Recognition of a NERD domain-containing protein by a minibinder

The target, a NERD domain-containing protein: MSSDNRKDPAKGKAFQMKAGTVLGEYFGVRFKLDQALPIGKPTKLHKFDLVSENGRYVGECKNYRWTRGRNMPSAKMAVVNEAVFLLKHLPRRITRFVVMRKDLKWDGKETLAQYYERTYRHLLGGVMILEMNFRTGALQTVAAEDGKARFGK

The starting binder, 81 residues long: MSEREFLIRRFKFSAKMAGLTIRELRMYARELEELIEKGDPDEDEVEHKIKRIKHNLKTIKKNVEFMERYYRELRELEKKE

Here is the predicted structure of the unmutated complex.
């Protein structure tokens, strides 16, 4: 089954475009959308949602929300895991990230991105997790400290 | 980009993110006020909007802490000049 956004593909593209603009401002680069990069051995092309023009920043956008009720969004988390797995095959000099839609759980305790990071932080391998408010464009880092991206990588 | 230019850009970005979050907080506060004024409000909706406001306060604080960090780094950079 494809993404839950199948009935409204304009919203998925709109999130991706807004994320590219906001992250471009944050990182000081310009992002291109849907760019193929070689990964693996033997190498094969894989399309990534956001690739900076200088090639130093590559990211995936996940416009997901909490499911209704108390059920965990396990299928969506598996898709985020796949994105992280693919990003980890890029050269380590590249800053790799996933930007998730900001969506506070109904109990107010954590956002979907915070849940993902808390649950899978031991497997991220340096891939950043960020969240963006789709309505306002407000961006927060979840998995990495801002200053260290400039000096730590 | 120079280290000074980078720090100024990151300070400005953090300030912008705080501003966007303040605007959203004001929106939720207004919605909550309207919900109460109608009378007999849904308790779960009231509680959730309060939690959204509380969450936004934490986010604003984090952005201000980033502004403080970048300012401190700018002061340290200026001492070397």
């Amino acid at each position: 089954m494809s993404s839950d956004n199948r009935k409204d593909p304009a919203k998925g593209k709109a999130f991706q475009m807004k994320a590219g603009t906001v992250l471009g401002e944050y990182f000081g680069v310009r992002f291109k959308l849907d760019q193929a990069l070689p990964i693996g051995k033997p190498t094969k092309l894989h399309k990534f949602d956001l690739v900076s023009e200088n090639g130093r920043y590559v990211g995936e956008c996940k416009n997901y929300r909490w499911t209704r009720g108390r059920n965990m969004p396990s299928a969506k988390m598996a898709v985020v895991n796949e994105a992280v797995f693919l990003l980890k095959h890029l050269p380590r000099r590249i800053t790799r990230f996933v930007v998730m839609r900001k969506d506070l759980k109904w109990d107010g305790k954590e956002t979907l991105a915070q849940y993902y990071e808390r649950t899978y932080r031991h497997l991220l391998g340096g891939v950043m997790i960020l969240e963006m408010n789709f309505r306002t464009g407000a961006l927060q880092t979840v998995a990495a400290e801002d200053g260290k991206a400039r000096f730590g990588k | 980009m120079s280290e000074r230019e980078f720090l100024i850009r990151r300070f400005k970005f953090s300030a912008k993110m705080a501003g966007l979050t303040i605007r959203e907080l004001r929106m939720y506060a207004r919605e909550l006020e309207e919900l109460i004024e109608k009378g007999d409000p849904d308790e779960d909706e009231v509680e959730h909007k309060i939690k959204r406001i509380k969450h936004n306060l934490k986010t604003i604080k984090k952005n201000v802490e980033f502004m403080e960090r970048y300012y401190r780094e700018l002061r340290e950079l200026e001492k070397k000049e």

The site spans a target helix bearing V22, E25 and Y26, strands bearing N133 and A138 to Q140, and nearby target loops. The binder's first helix meets the target helix and strands, along with loop residues R135, T136 and R150 of the target. Its second helix lies against the target's L104 to G108 loop and Q140. Below, residues belong to the binder unless assigned to the target.

All structures and outcomes here come from computation, not from experiment. Each candidate carries several swaps and is compared with the current lead, the best design up to that point.

1. H55N/F66K is evaluated for its effect on binding, and the prediction is strongly unfavorable. On the second helix, H55 rests against target L104, while F66 only grazes target T141. The candidate cannot be placed reliably on the target, so its new contacts are unknown. Losing the histidine ring against the leucine may matter, but the swaps cannot be separated.

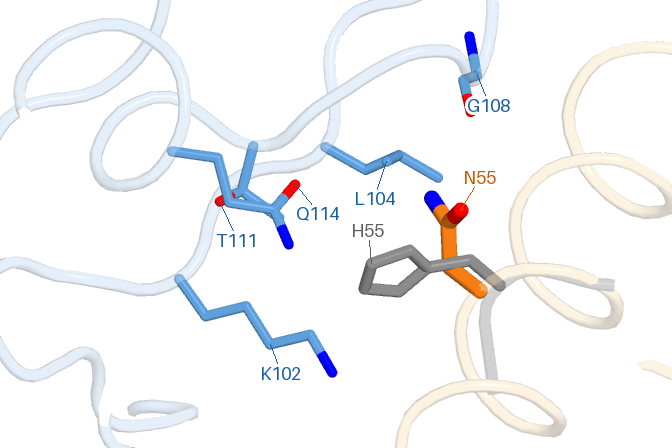
H55N is overlaid on the earlier pose near target K102, L104, G108, T111 and Q114, with the old side chain gray, the new one orange and target residues blue. These views use one predicted model apiece and draw its polar contacts as dashes; some don't hold up in repeat predictions, and the text doesn't count them.

2. Modelling suggests that E3Q/K16F/T21S/K62L severely hinders recognition of the target. On the first helix, E3 forms a salt bridge with target R150 and K16 with target E25, whereas T21 and K62 contribute little direct contact. No dependable binding mode emerges. Neither glutamine nor phenylalanine can sustain an ion pair, which is a plausible cause.

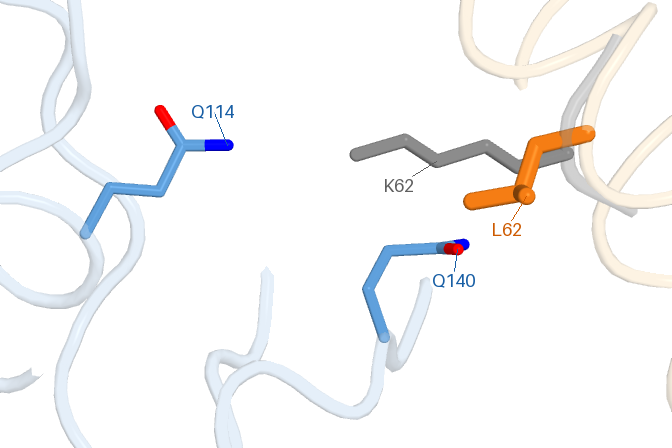
K62L is superimposed on the earlier pose beside target Q114 and Q140.

3. The E3K/L7M/R52M/N56E candidate is set against the current lead, and its predicted binding is about equivalent. K3 gives up the salt bridge to target R150, while E56 gains one to target K102 from the second helix. M7 has no lasting contact, and M52 brushes target L104 much as arginine does. The gain may offset the loss, and the swaps are not kept.

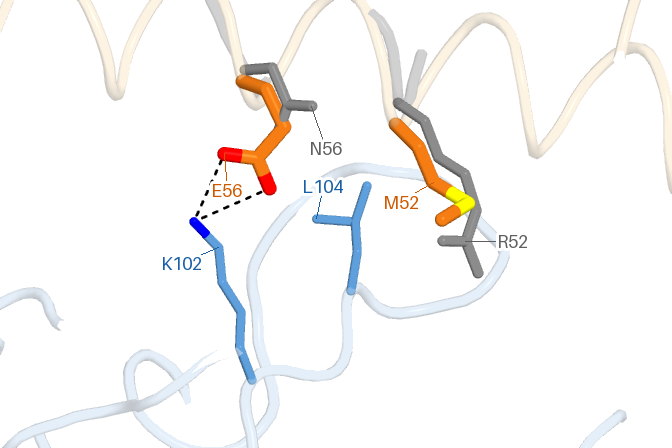
N56E and R52M are shown with target K102 and L104.

4. Relative to the current lead, T21L/R52F makes the modelled interaction neither stronger nor weaker. Both positions move from glancing contact to packing, L21 against target A138 and F52 against target K102 and L104. Other contacts appear along the first helix, but H48 and K51 lose their hydrogen bonds to the backbone of target W106 and D107. These changes may cancel, and the starting design remains the lead.

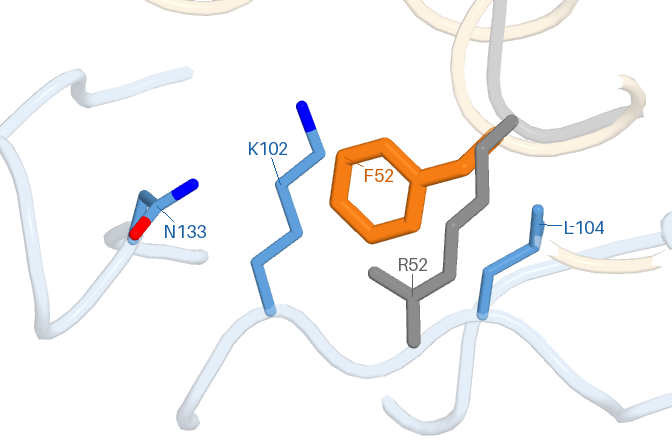
R52F is shown with target K102, L104 and N133.

5. T59S/N63Y is assessed for binding, and the computed verdict is favorable. In the starting design, both of these second-helix positions engage target Q140. Now S59 hydrogen-bonds to target K102, while Y63 lies against target L139 and hydrogen-bonds to its backbone. Tyrosine offers a broad ring with a polar tip, which may suit an exposed strand, although neither swap is tested alone. This candidate becomes the current lead.

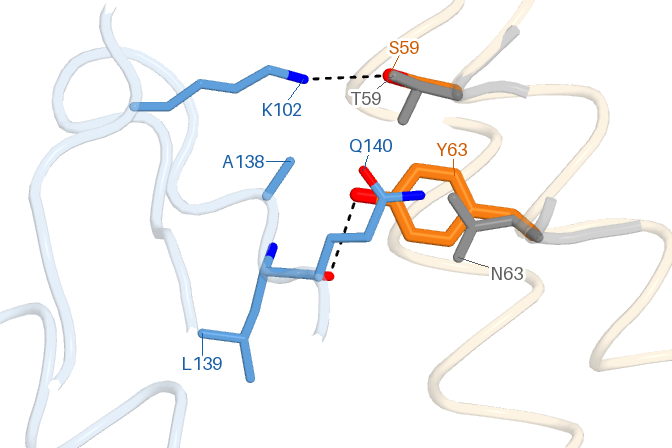
N63Y and T59S are shown with target K102, A138, L139 and Q140.

6. R10L/Y28N/K51R/R52K is predicted to hinder recognition greatly. In the lead, R10 lies against target Y26 and hydrogen-bonds to its backbone, and K51 does likewise with target D107. Y28 and R52 make only marginal contact. The candidate finds no convincing placement. Leucine has no side-chain donor to replace that of R10, making it a reasonable suspect among the four swaps.

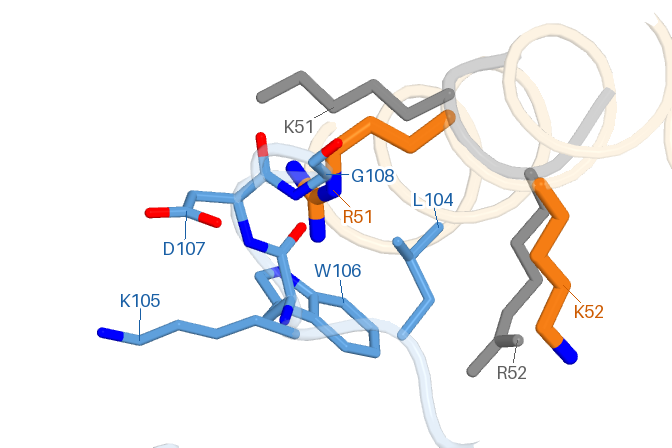
K51R and R52K are overlaid on the earlier pose along target L104 to G108.

7. Compared with the current lead, H48S/K62T/Y63S/R69K is judged far worse in predicted binding. S48 loses the histidine's hold on target W106, and S63 exchanges the contacts with target L139 for a hydrogen bond to target Q140. T62 meets target Q140 and F151, and K69 has no stable partner. The binder shifts, and hydrogen bonds from K51 to target D107 and from H55 to target K102 disappear. The small serines may leave the second helix poorly anchored.

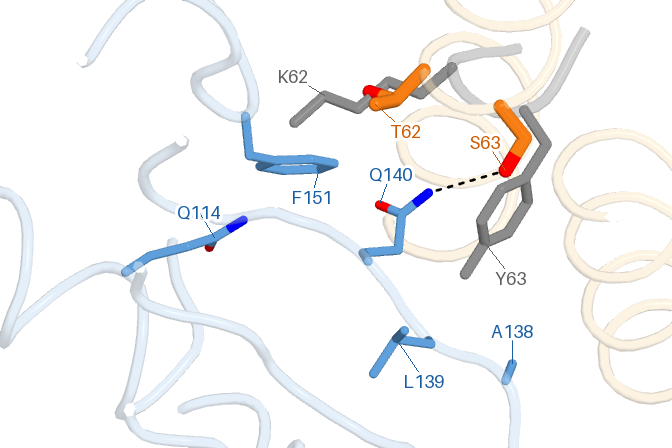
Y63S and K62T are shown with target Q114, A138, L139, Q140 and F151.

8. R10S/F13T/E24A/Y63F makes the computed interaction much weaker than that of the current lead. In the lead, F13 nestles among target V22, E25, Y26 and L139, and E24 bonds to target N133 and R135. The swaps shrink both side chains and remove the groups through which R10 and Y63 bond to the target backbone. No reliable complex results, and with so much removed, no single swap can be blamed.

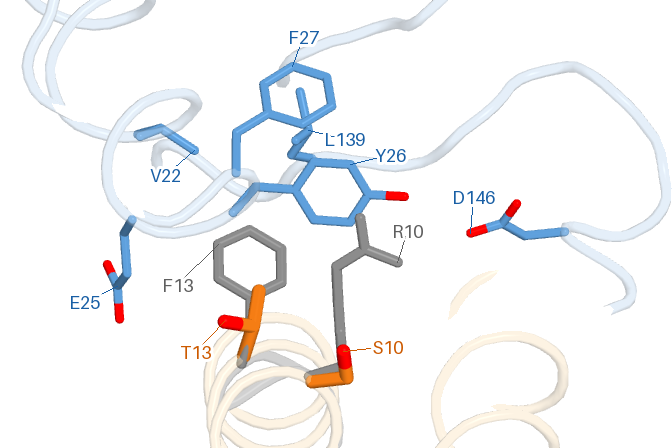
F13T and R10S are superimposed on the earlier pose near target V22, E25, Y26, F27 and L139.

9. S14H/Y63H is evaluated for binding, and the prediction is unfavorable. H14 gains a hydrogen bond to target E145, but H63 rests on target Q140 without the tyrosine's contacts to target L139. E24 also trades its salt bridge with target R135 for one with target K102, which H55 releases. Like serine, histidine at position 63 may be too short to reach the strand backbone.

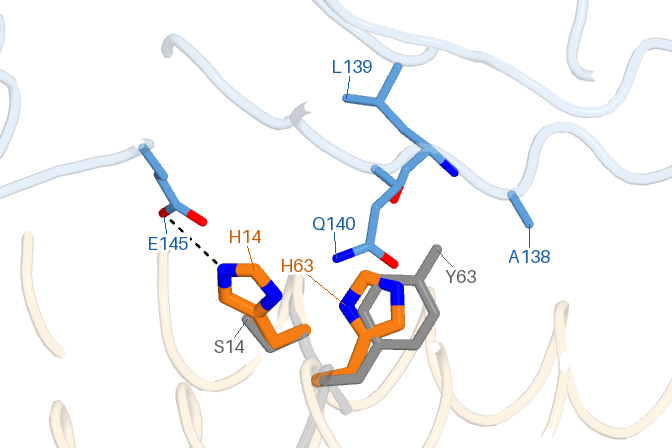
Y63H and S14H are shown with target A138, L139, Q140 and E145.

10. The calculations suggest that L7M/R10I sharply impairs recognition. L7 has no persistent partner in the lead, whereas R10 grips target Y26. The candidate's position on the target is unresolved. Since L7M also appears in the neutral third candidate, suspicion falls on isoleucine, whose side chain cannot donate a hydrogen bond.

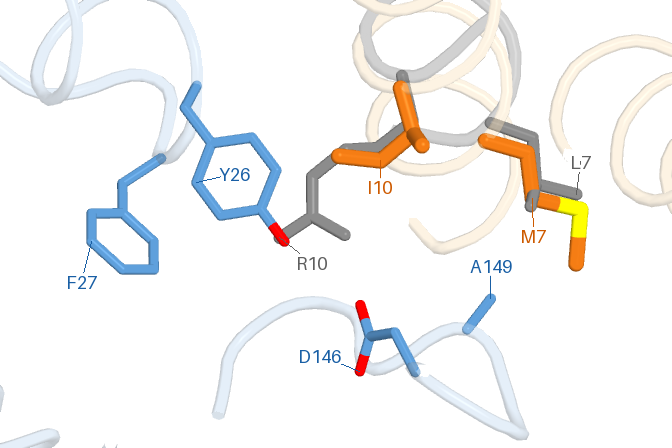
R10I and L7M are overlaid on the earlier pose near target Y26, F27, D146 and A149.

11. Weighed against the current lead, R9V/K62T has far worse predicted binding. R9 reaches from the first helix to lie on target G28, while K62 only skims target Q140. No trustworthy arrangement is found. Valine is short and less suited to a helix than arginine, so reach or helix stability may suffer, though K62T could also contribute.

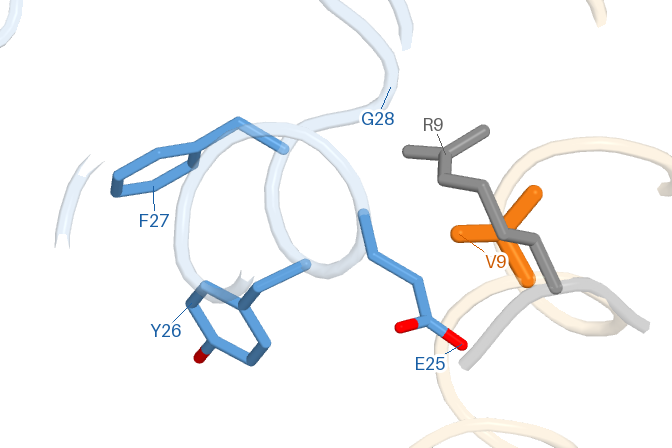
R9V is superimposed on the earlier pose beside target E25, Y26, F27 and G28.

12. Relative to the current lead, F13Y/E73Y is expected to make the interaction much weaker. F13 occupies the largely nonpolar patch around target V22, Y26 and L139, while E73 on the second helix has no regular contact. The new contacts are uncertain. An added hydroxyl at position 13 may be crowded or buried without a partner, but an effect of Y73 is not excluded.

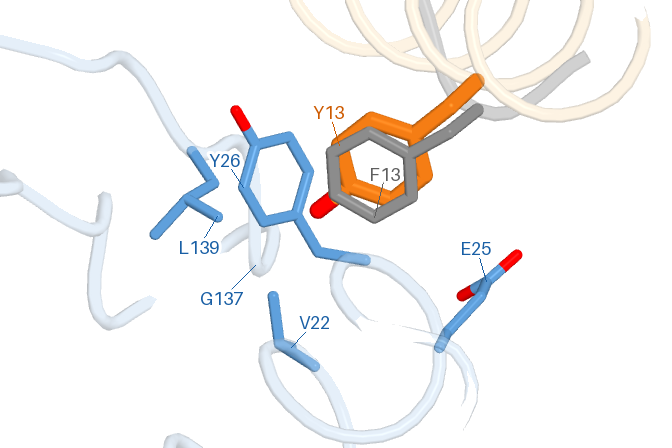
F13Y is shown with target V22, E25, Y26, G137 and L139.

13. L7V/E24F is assessed for binding, and the computed call is strongly unfavorable. L7 makes no sustained contact, but E24 hydrogen-bonds to target N133, pairs with target R135 and leans on target T136. The candidate has no well-defined docking position. Phenylalanine offers neither charge nor a hydrogen-bond acceptor, and probably suits this polar patch poorly.

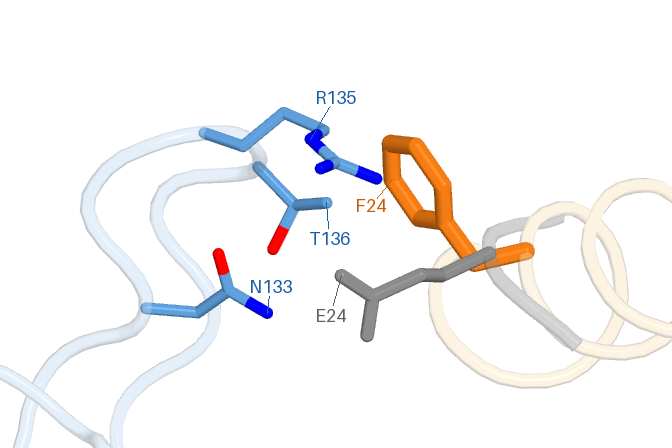
E24F is overlaid on the earlier pose near target N133, R135 and T136.

14. Modelling suggests that M1E/R23K/K51Y/E73N enhances recognition. At the previously unengaged amino terminus, E1 lies against target R150, forming a salt bridge and a backbone hydrogen bond. N73 newly meets target K153, which also pairs with E3. Y51 stays against target D107 and G108 without the lysine's hydrogen bond, and position 23 remains free. The new ion pairs may outweigh the closer approach of R9 to target R150 and of R52 to target R135, though no swap is isolated. All four are carried into the new lead.

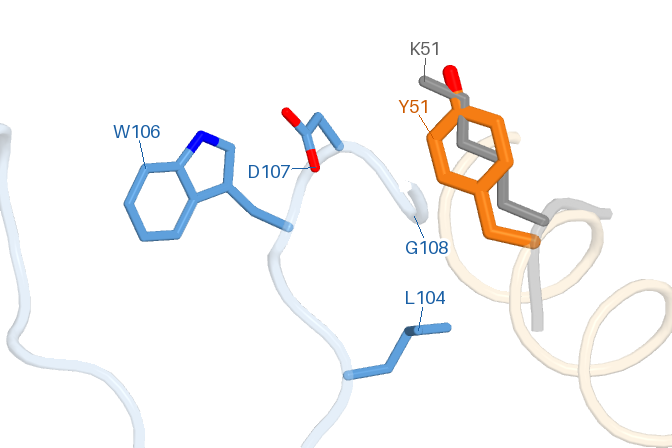
K51Y is shown with target L104, W106, D107 and G108.

15. The R10M/Y28N candidate is compared with this lead, and its predicted binding is far worse. R10 still bonds to the backbone of target Y26 in the lead, while Y28 scarcely reaches target R135. No credible complex emerges. Methionine is long and flexible but lacks arginine's donors, so the result again points to polar bonding at position 10, with Y28N a possible contributor.

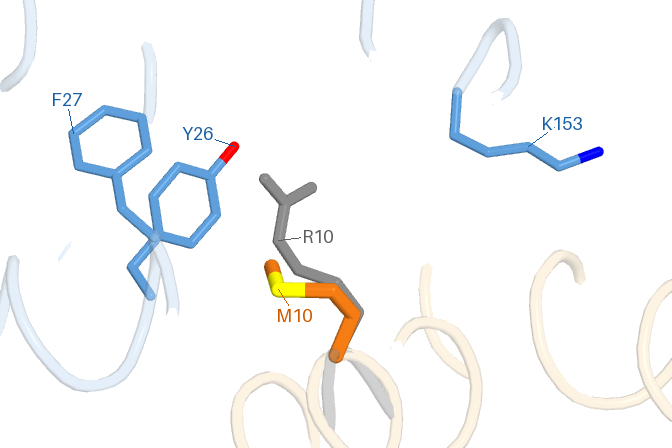
R10M is superimposed on the earlier pose near target Y26, F27 and K153.

16. Against the current lead, E24D/M27L makes the modelled interaction much weaker. E24 and M27 converge on target R135 from the first helix, one by charge and the other by packing. The candidate cannot be positioned with confidence. Aspartate keeps the charge but is shorter, and leucine stays nonpolar but is branched, so reach and shape appear to matter here.

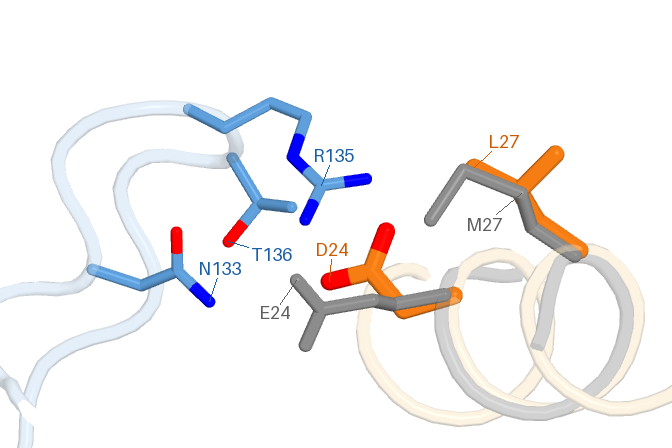
E24D and M27L are overlaid on the earlier pose near target N133, R135 and T136.

17. L7P/R9I is evaluated for binding, and the prediction is highly unfavorable. In this lead, L7 rests on target K153, and R9 hydrogen-bonds to the backbone of target E25, Y26 and F27 at the end of the target helix. The candidate's placement is undetermined. An isoleucine side chain cannot cap that helix, and proline may distort the binder's own.

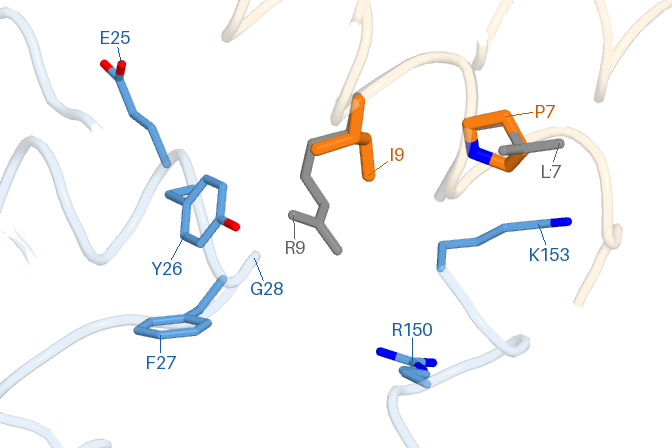
R9I and L7P are superimposed on the earlier pose near target E25 to G28, R150 and K153.

18. S2Q/R9E/E24D/H55Q is predicted to hinder recognition severely. S2 only brushes target F151, but R9 caps the target helix, E24 pairs with target R135, and H55 engages target K102 and L104. No dependable structure shows what replaces these contacts. E9 would present a negative charge to backbone carbonyls, while the shorter D24 and the loss of the H55 ring may add to the cost. The lead is unchanged.

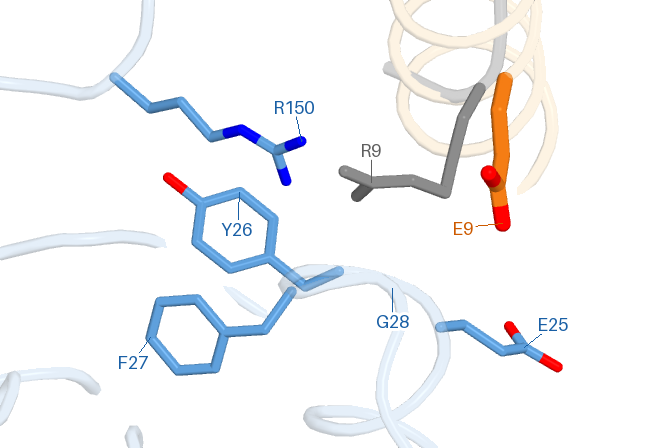
R9E is overlaid on the earlier pose near target E25 to G28 and R150.

The best design is candidate 14, which differs from the start by M1E/R23K/K51Y/T59S/N63Y/E73N. Its interface is modelled with confidence, and its predicted binding is far better than that of the starting binder.

Its sequence: ESEREFLIRRFKFSAKMAGLTIKELRMYARELEELIEKGDPDEDEVEHKIYRIKHNLKSIKKYVEFMERYYRNLRELEKKE

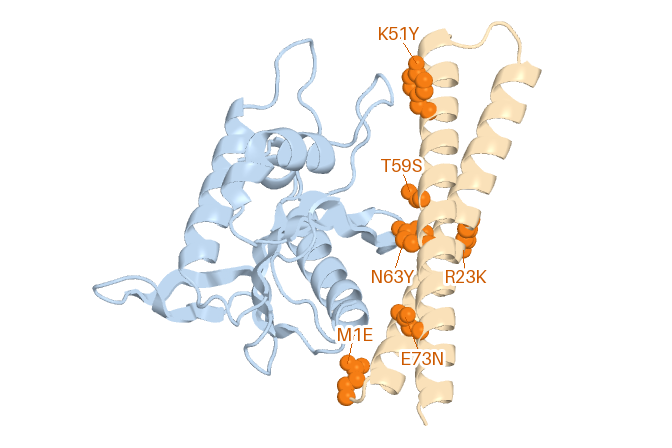
The final complex shows the target in pale blue and the binder in pale orange, with side chains that differ from the start as orange spheres.

On the first helix, the predictions favor arginines at positions 9 and 10 to bond with the backbone around target Y26, phenylalanine at 13 for the nonpolar patch, and the full reach of glutamate at 24 toward target N133 and R135. K16 pairs with target E25, while M17, L20 and M27 supply packing. Acidic residues near the amino terminus complement target R150 and K153.

On the second helix, the favored design has rings at H48, Y51 and H55 along target K102 to G108, and a neutral N73 against target K153. It combines a small polar S59, finally bonded to target Q140, with a Y63 long enough to bond to the backbone of target L139. Position 52 appears more tolerant, and extra packing there brings no evident gain.

Because the swaps come in groups, these preferences remain inferences. The predictions argue against nonpolar replacements for R9 or R10, a hydroxyl at 13, a shorter or nonpolar residue at 24, smaller side chains at 63, and proline within the first helix.